# A minibinder against a Nitrosococcus Rap1a-domain protein

This site asked a binder to cover two kinds of surface at once. One was a helical face where glycine and alanine lay among larger nonpolar side chains. The other was a neighbouring loop of alternating negative and positive charges. The target was a Rap1a immunity protein domain-containing protein from Nitrosococcus, and the sequence used may be one domain of it. All structures and changes in binding described here were computed, and none was checked by experiment.

Target sequence: MANHKFKTLTLGLWLYLLLPQIAWSDFQNGNQLLKNCTAKNDIQAKAYCIGYVAAIADVLGVGDREIGGWYACLPSHATQGDVVEIAVNWLKKHPSVRGEGASDIAAHALAKAFPCTPTP

Starting binder, 63 residues: PPKPGESPEERRRKSREAIEILSHAYFTSLAILEEAGEPTEEVLEIVERILENAAETAREILA

Co-folded model of the target and the binder:
Amino acid sequence: MANHKFKTLTLGLWLYLLLPQIAWSDFQNGNQLLKNCTAKNDIQAKAYCIGYVAAIADVLGVGDREIGGWYACLPSHATQGDVVEIAVNWLKKHPSVRGEGASDIAAHALAKAFPCTPTP
Amino acid sequence: PPKPGESPEERRRKSREAIEILSHAYFTSLAILEEAGEPTEEVLEIVERILENAAETAREILA
């Protein structure tokens, strides 16, 4: 069955992929992460929040990788929503750390929620 | 524990690169799905490819 898919959908995907080359060269801190995770009516900010925290969780899940000195042992049942909630709650509870790097803060929060038990 | 022949600086750089690739893929995929509302089969296939490509690239970087 020949599939003459709408090139309009392909164009739409191209437009999303061409969305701003966000300059990540600047340090992203906890204030910026919390702002994105709690933004109202901002699909882009919410997607950034979920994607950023999920990426951190994926890197921590590689095994021998740490972020900012933090190791986390995520259980197989942890969802993207779980890890975002953990990071957001940590940021809300600890305003003094919000000036630190976002990846270190999220990794710290996940390490506290899902500590690893090293084998002696 | 670091892999043989991998410096601590190189480990941190690889982790940052993997985070950037994965976060961009997740950001893009979620934005597409949010805008689509009820995504078609074609849109779902595109999202799946984005995530699969990012996962492969991240594994290669971290290997």
């Amino acid at each position: 069955m020949a599939n003459h898919k709408f090139k309009t959908l392909t164009l739409g995907l191209w437009l999303y992929l061409l969305l701003p080359q966000i300059a990540w060269s600047d340090f992203q801190n906890g204030n910026q992460l919390l702002k994105n995770c709690t933004a109202k009516n901002d699909i882009q900010a919410k997607a950034y929040c979920i994607g950023y925290v999920a990426a951190i969780a994926d890197v921590l899940g590689v095994g021998d990788r740490e972020i900012g000195g933090w190791y986390a042992c995520l259980p197989s049942h942890a969802t993207q929503g779980d890890v975002v909630e953990i990071a957001v709650n940590w940021l809300k509870k600890h305003p003094s750390v919000r000036g630190e790097g976002a990846s270190d803060i999220a990794a710290h929060a996940l390490a506290k929620a899902f500590p690893c038990t090293p084998t002696p | 524990p670091p892999k043989p022949g991998e410096s601590p600086e190189e480990r941190r750089r690889k982790s940052r690169e993997a985070i950037e690739i994965l976060s961009h893929a997740y950001f893009t995929s979620l934005a597409i799905l949010e805008e689509a509302g009820e995504p078609t089969e074609e849109v779902l296939e595109i999202v799946e490819r984005i995530l699969e490509n990012a996962a492969e690239t991240a594994r290669e970087i971290l290997a």

The binder laid its first helix along the target's helical face, roughly I43 to V59. Its N-terminal region and the end of its second helix met the target's loop around R65. A script chose the substitutions and applied them to the running best, which at first was the starting binder.

## The helical face and its edges

Design 1 changed Y to W at position 26, in the binder's first helix, and computed binding went down. The tyrosine had lain over the target's G51, A54 and A55 and hydrogen-bonded to its D58. Tryptophan is broader and lacks the hydroxyl, so it may have suited that arrangement poorly, although the variant could not be placed reliably on the target.

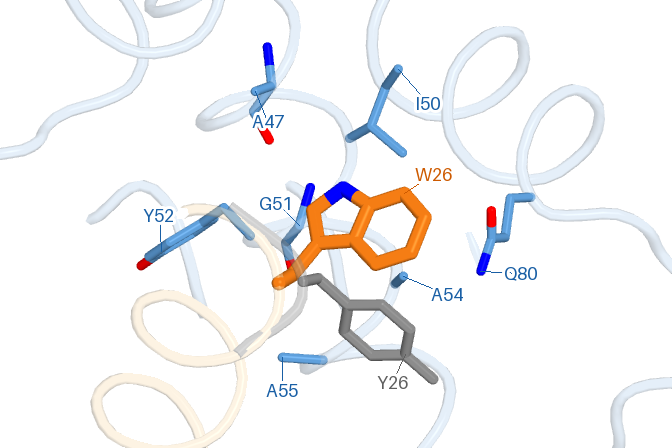
Y to W at position 26 near target G51, A54 and A55, with the old side chain gray, the new one orange and target residues blue. In every panel, a dashed line is a polar contact in that particular model; only those that persist from model to model count as bonds in the text.

Design 2 combined P to V at position 1, I to M at position 19 and L to I at position 62. Predicted binding was weaker. Binder P1 had only grazed the target, but I19 had nestled among the target's Y52, I56, V59 and I67, and L62 had rested against its V62 and R65. No dependable model of the complex emerged, and the loss could not be assigned to any one substitution.

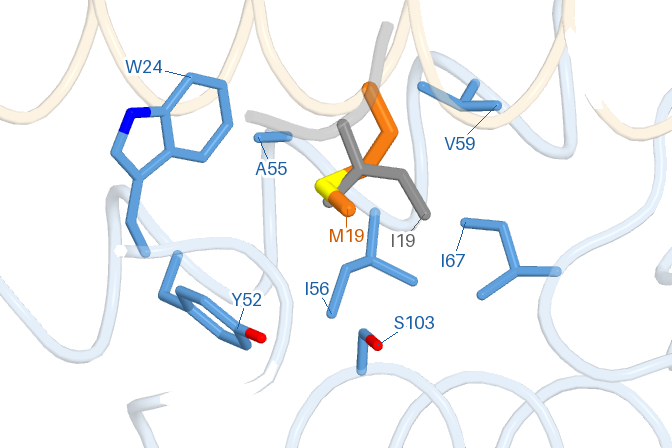
I to M at position 19, with target Y52, I56, V59 and I67.

With Y to S at position 26, design 3 scored below the running best in the calculation. Its placement was uncertain too. Serine keeps a hydroxyl but is probably too short to cover the target's G51, A54 and A55 and reach D58 as tyrosine had.

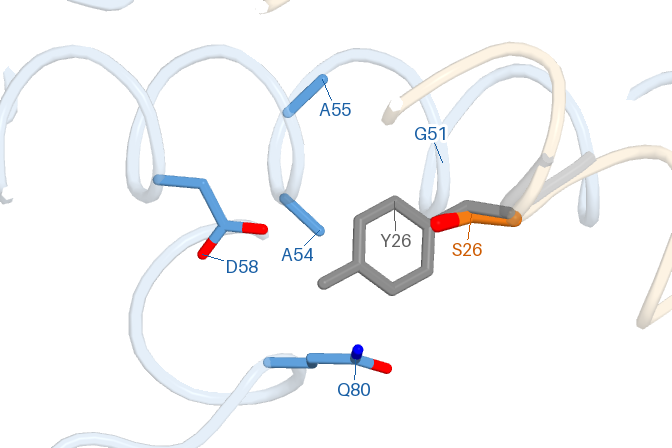
Y to S at position 26, overlaid on the earlier pose beside target G51, A54, A55 and D58.

Design 4 substituted F to K at position 27 and left computed binding about level. The ring had contacted the target's Q44, A47 and Y48. Lysine's carbon chain might have replaced some of that packing, but without a trustworthy pose this remained a guess. The substitution was not kept.

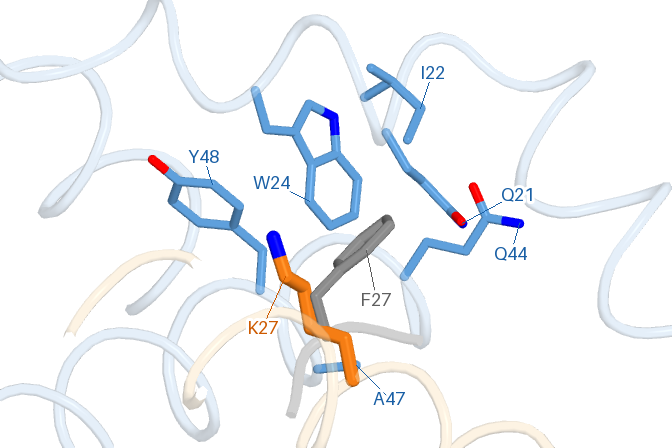
F to K at position 27, near target Q44, A47 and Y48.

Predicted binding weakened in design 5, which changed E to V at position 34. The glutamate had touched the target's I43 at the end of the site. Valine is less favorable in a helix and removes a charge from an edge position. Either could have mattered, but the modelled complex was too uncertain to say.

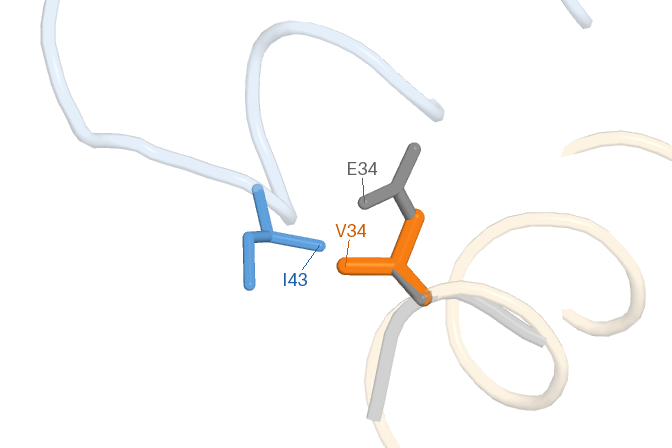
E to V at position 34, overlaid on the earlier pose beside target I43.

Design 6, S to L at position 23, also lowered computed binding. The serine had sat against the target's Y52. Leucine may have needed more room than the two helices left between them, though its position could not be established.

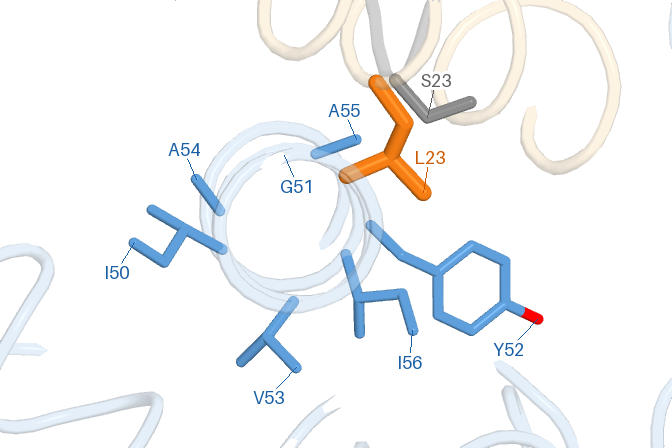
S to L at position 23, overlaid on the earlier pose near target G51, Y52 and A55.

L to G at position 62 gave design 7 weaker predicted binding and no settled pose. Near the end of the second helix, the leucine had packed against the target's V62 and R65, with a backbone hydrogen bond to R65. Glycine removes the side chain and loosens the backbone, which plausibly undermined both interactions.

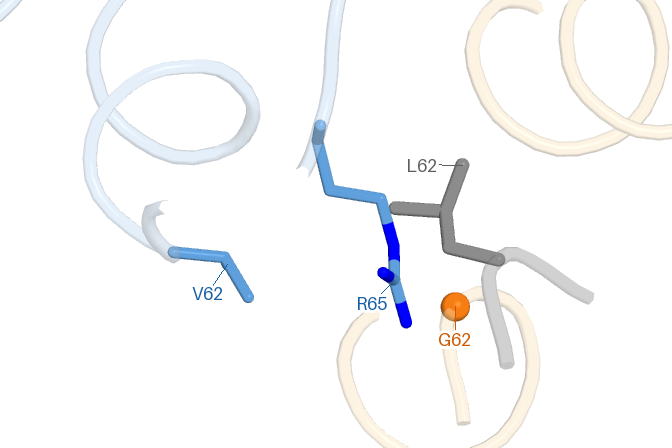
L to G at position 62, with target V62 and R65.

Design 8 changed L to F at position 22, and computed binding fell. The leucine had leaned on the target's A55. A rigid ring may have fitted that shallow spot less well, but again no reliable arrangement was found. The starting binder remained the running best.

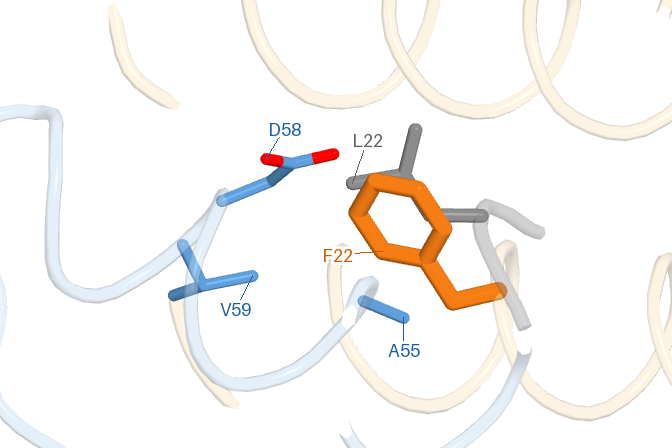
L to F at position 22, near target A55, D58 and V59.

## Along the binder's first helix

Design 9 made the substitution R to S at position 16, and predicted binding was stronger. The arginine had made no lasting contact with the target, and the serine only brushed the target's D26. Elsewhere, binder R12 gained a salt bridge to target D104, while binder K14 came close to the like-charged target R65. These contacts did not clearly explain the gain, which may have been indirect. This design became the running best.

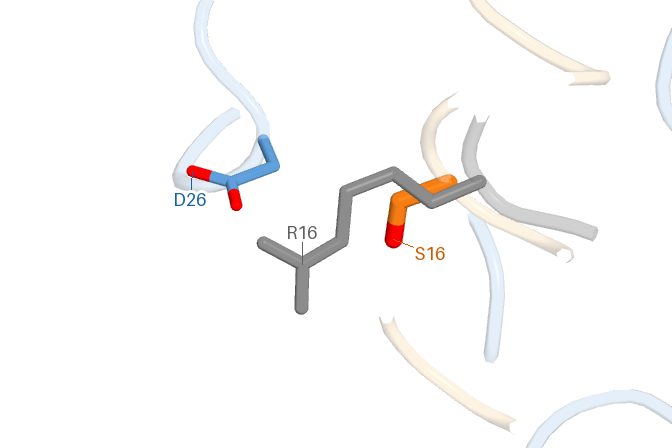
R to S at position 16, beside target D26.

In design 10, S to E at position 23 sent computed binding down. In the running best, the serine touched the target's W24 and Y52. Glutamate kept those neighbours and also reached the target's Y48, but it placed a charge among aromatic rings with no salt bridge to offset it. Together with the leucine result, this suggested that the position preferred a small side chain.

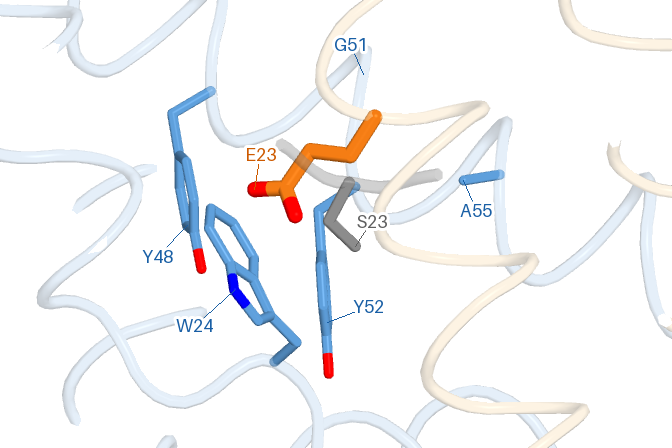
S to E at position 23, among target W24, Y48 and Y52.

Computed binding went up with design 11, L to F at position 30. In the running best, the leucine reached only the target's A47, whereas phenylalanine covered I50 as well. Alanine leaves space above a helix surface, and the flat ring probably filled it while meeting the neighbouring isoleucine. Binder K14 also lost its close approach to target R65. The substitution was carried forward.

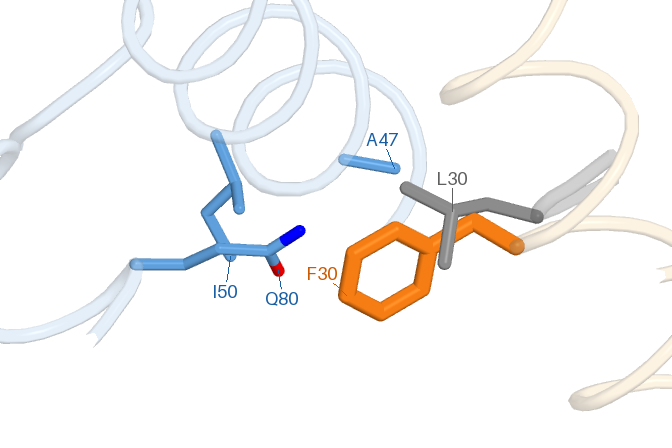
L to F at position 30, with target A47 and I50.

Design 12 brought together R to Q at position 12, S to T at position 15 and F to I at position 27, and it scored above the running best in predicted binding. Glutamine gave up the salt bridge to target D104. Threonine packed against target R65 and hydrogen-bonded to it, where serine had only skimmed the loop. Isoleucine retained the target's A47 and Y48 and exchanged W24 for G51.

Nearby, binder R11 gained contacts with the target's R65 and the backbone of D64, and binder I19 shifted from target Y52 to I67. Binder L62 lost touch with target V59. A firmer hold on the loop and a closer fit over the glycine were both plausible causes, but no substitution was isolated. All three were carried forward.

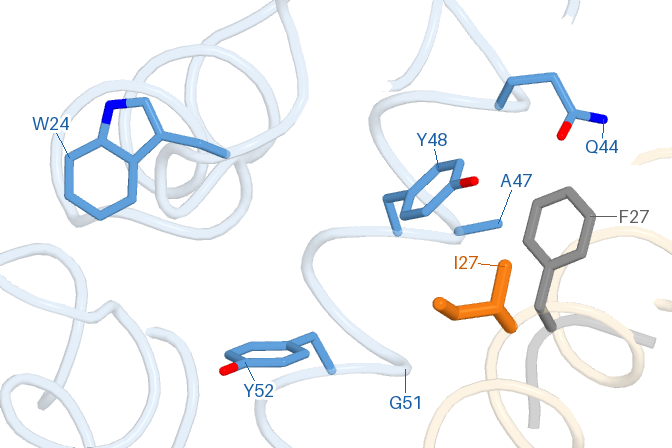
F to I at position 27, near target W24, A47, Y48 and G51.

## The charged loop and the polar rim

Design 13 changed L to V at position 62, and predicted binding was far weaker. Valine still packed on the target's R65 and kept the backbone hydrogen bond, so the contacts did not account for the drop. Its shorter, branched side chain may have supported the end of the helix less well.

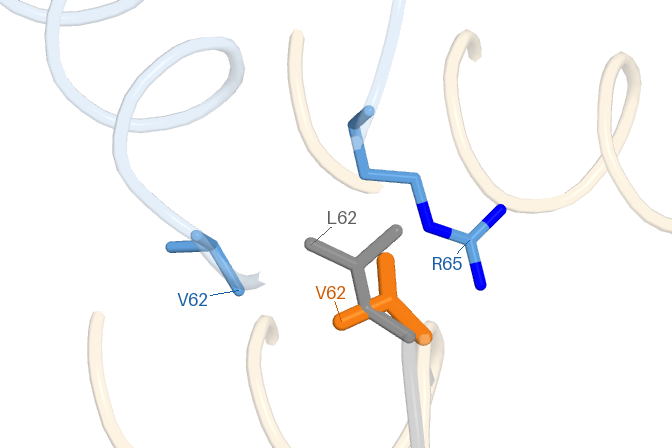
L to V at position 62 beside target V62 and R65, with the old binder overlaid on the new pose.

E to D at position 34, in design 14, made little difference to computed binding. In the running best, the glutamate touched the target's I43 and formed a salt bridge with its K46. The shorter aspartate kept only the I43 contact, which suggested that the bridge contributed little. The running best kept its glutamate.

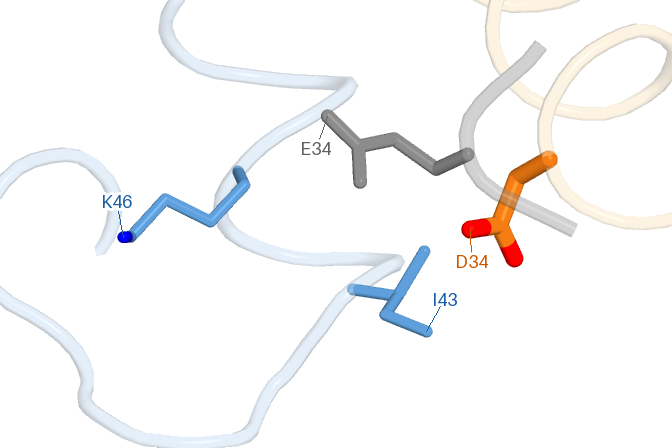
E to D at position 34, with target I43 and K46.

Design 15 substituted Y to R at position 26, and computed binding rose. Arginine lay across the target's G51, A54 and A55 just as tyrosine had. It also replaced the hydrogen bond to target D58 with a salt bridge and added a hydrogen bond to target Q80. Unlike tryptophan or serine, it offered a long, slim stem with a charged tip, which probably suited a flat patch with a polar rim. Binder F30 moved from target G51 toward K46, and binder E34 lost its bridge to K46. This became the running best.

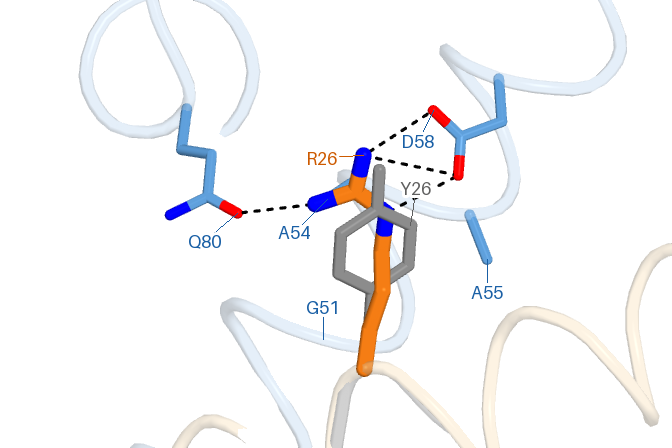
Y to R at position 26, with target G51, A54, A55, D58 and Q80.

With S to Y at position 23, design 16 fell far below the running best in predicted binding. The serine had touched only the target's Y52, while tyrosine also reached its W24, Y48 and G51. However, binder R26 lost target A55 and binder I27 lost target G51. The large ring seemed to displace its neighbours, in keeping with the other larger residues tried here.

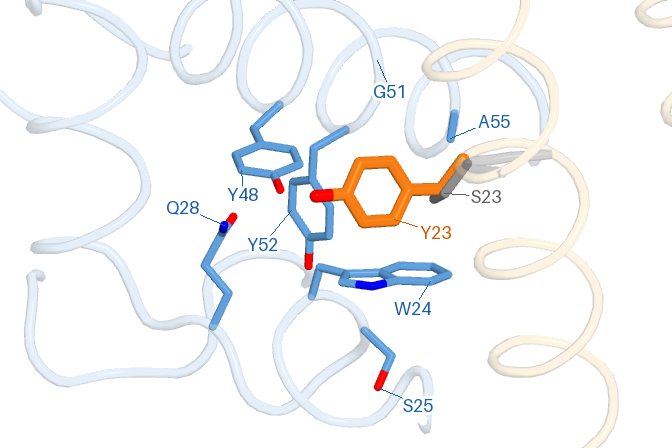
S to Y at position 23 among target W24, Y48, G51 and Y52, with the old binder overlaid on the new pose.

Design 17, L to F at position 62, had weaker predicted binding. The ring packed on the target's V62 as well as R65, but the backbone hydrogen bond to R65 disappeared. Binder R11 and T15 also lost hydrogen bonds to that same target residue. The extra bulk probably disturbed the way both binder helices met the loop.

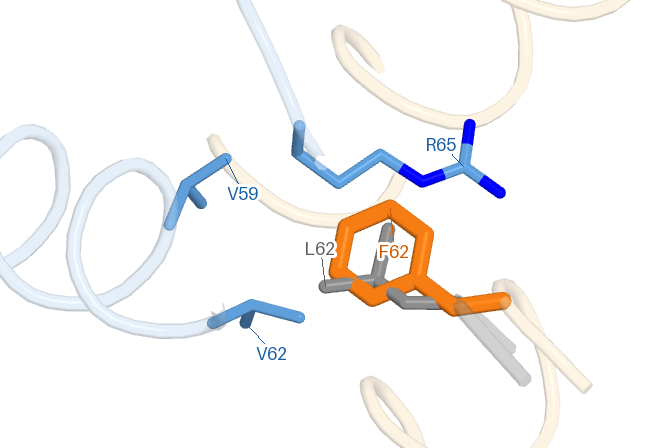
L to F at position 62, near target V59, V62 and R65.

Design 18 changed R to M at position 11, and computed binding stayed about the same. The arginine had formed a salt bridge with the target's E66 and hydrogen bonds involving the backbone at D64 and R65, while sitting close to the positive charge of R65. Methionine only packed on E66, and binder T15 lost its hold on R65. New salt bridges, from binder K3 to target D64 and binder E6 to target R65, may have compensated. The substitution was not kept.

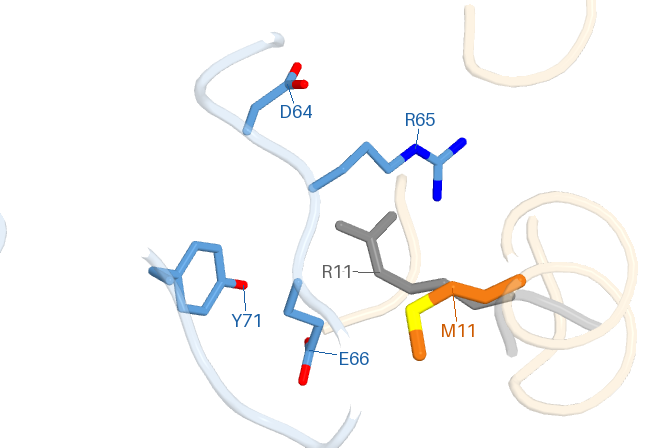
R to M at position 11, with target D64, R65 and E66.

## What the predictions favor at this site

The best overall was design 15, with far stronger predicted binding than the starting binder and a confidently modelled interface. It carried R to Q at position 12, S to T at 15, R to S at 16, Y to R at 26, F to I at 27 and L to F at 30.

Final sequence: PPKPGESPEERQRKTSEAIEILSHARITSFAILEEAGEPTEEVLEIVERILENAAETAREILA

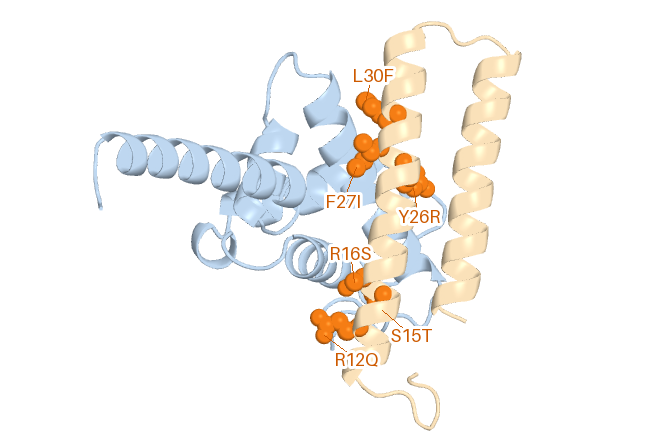
The final complex, with the target pale blue, the binder pale orange and side chains that differ from the start as orange spheres.

On the target's helical face, the predictions favored arginine at binder position 26, spanning the small residues to reach target D58 and Q80, and phenylalanine at 30 over target A47 and I50. Binder I19, L22 and I27 supplied aliphatic packing, although neither isoleucine had its contribution isolated. Position 23 did best as a small serine against target Y52, and serine was preferred to arginine at 16 for unclear reasons.

At the loop, binder R11, T15 and L62 gathered around target R65. Leucine at 62 was favored over both smaller and larger replacements, while position 11 tolerated methionine. At the other end of the site, position 34 accepted either acidic residue.

The predictions argued against added bulk at binder positions 22 and 23, tryptophan or serine at 26, valine at 34, and replacing the leucine at 62. Reaching more target residues was not enough, especially when neighbouring side chains lost their own contacts as a result.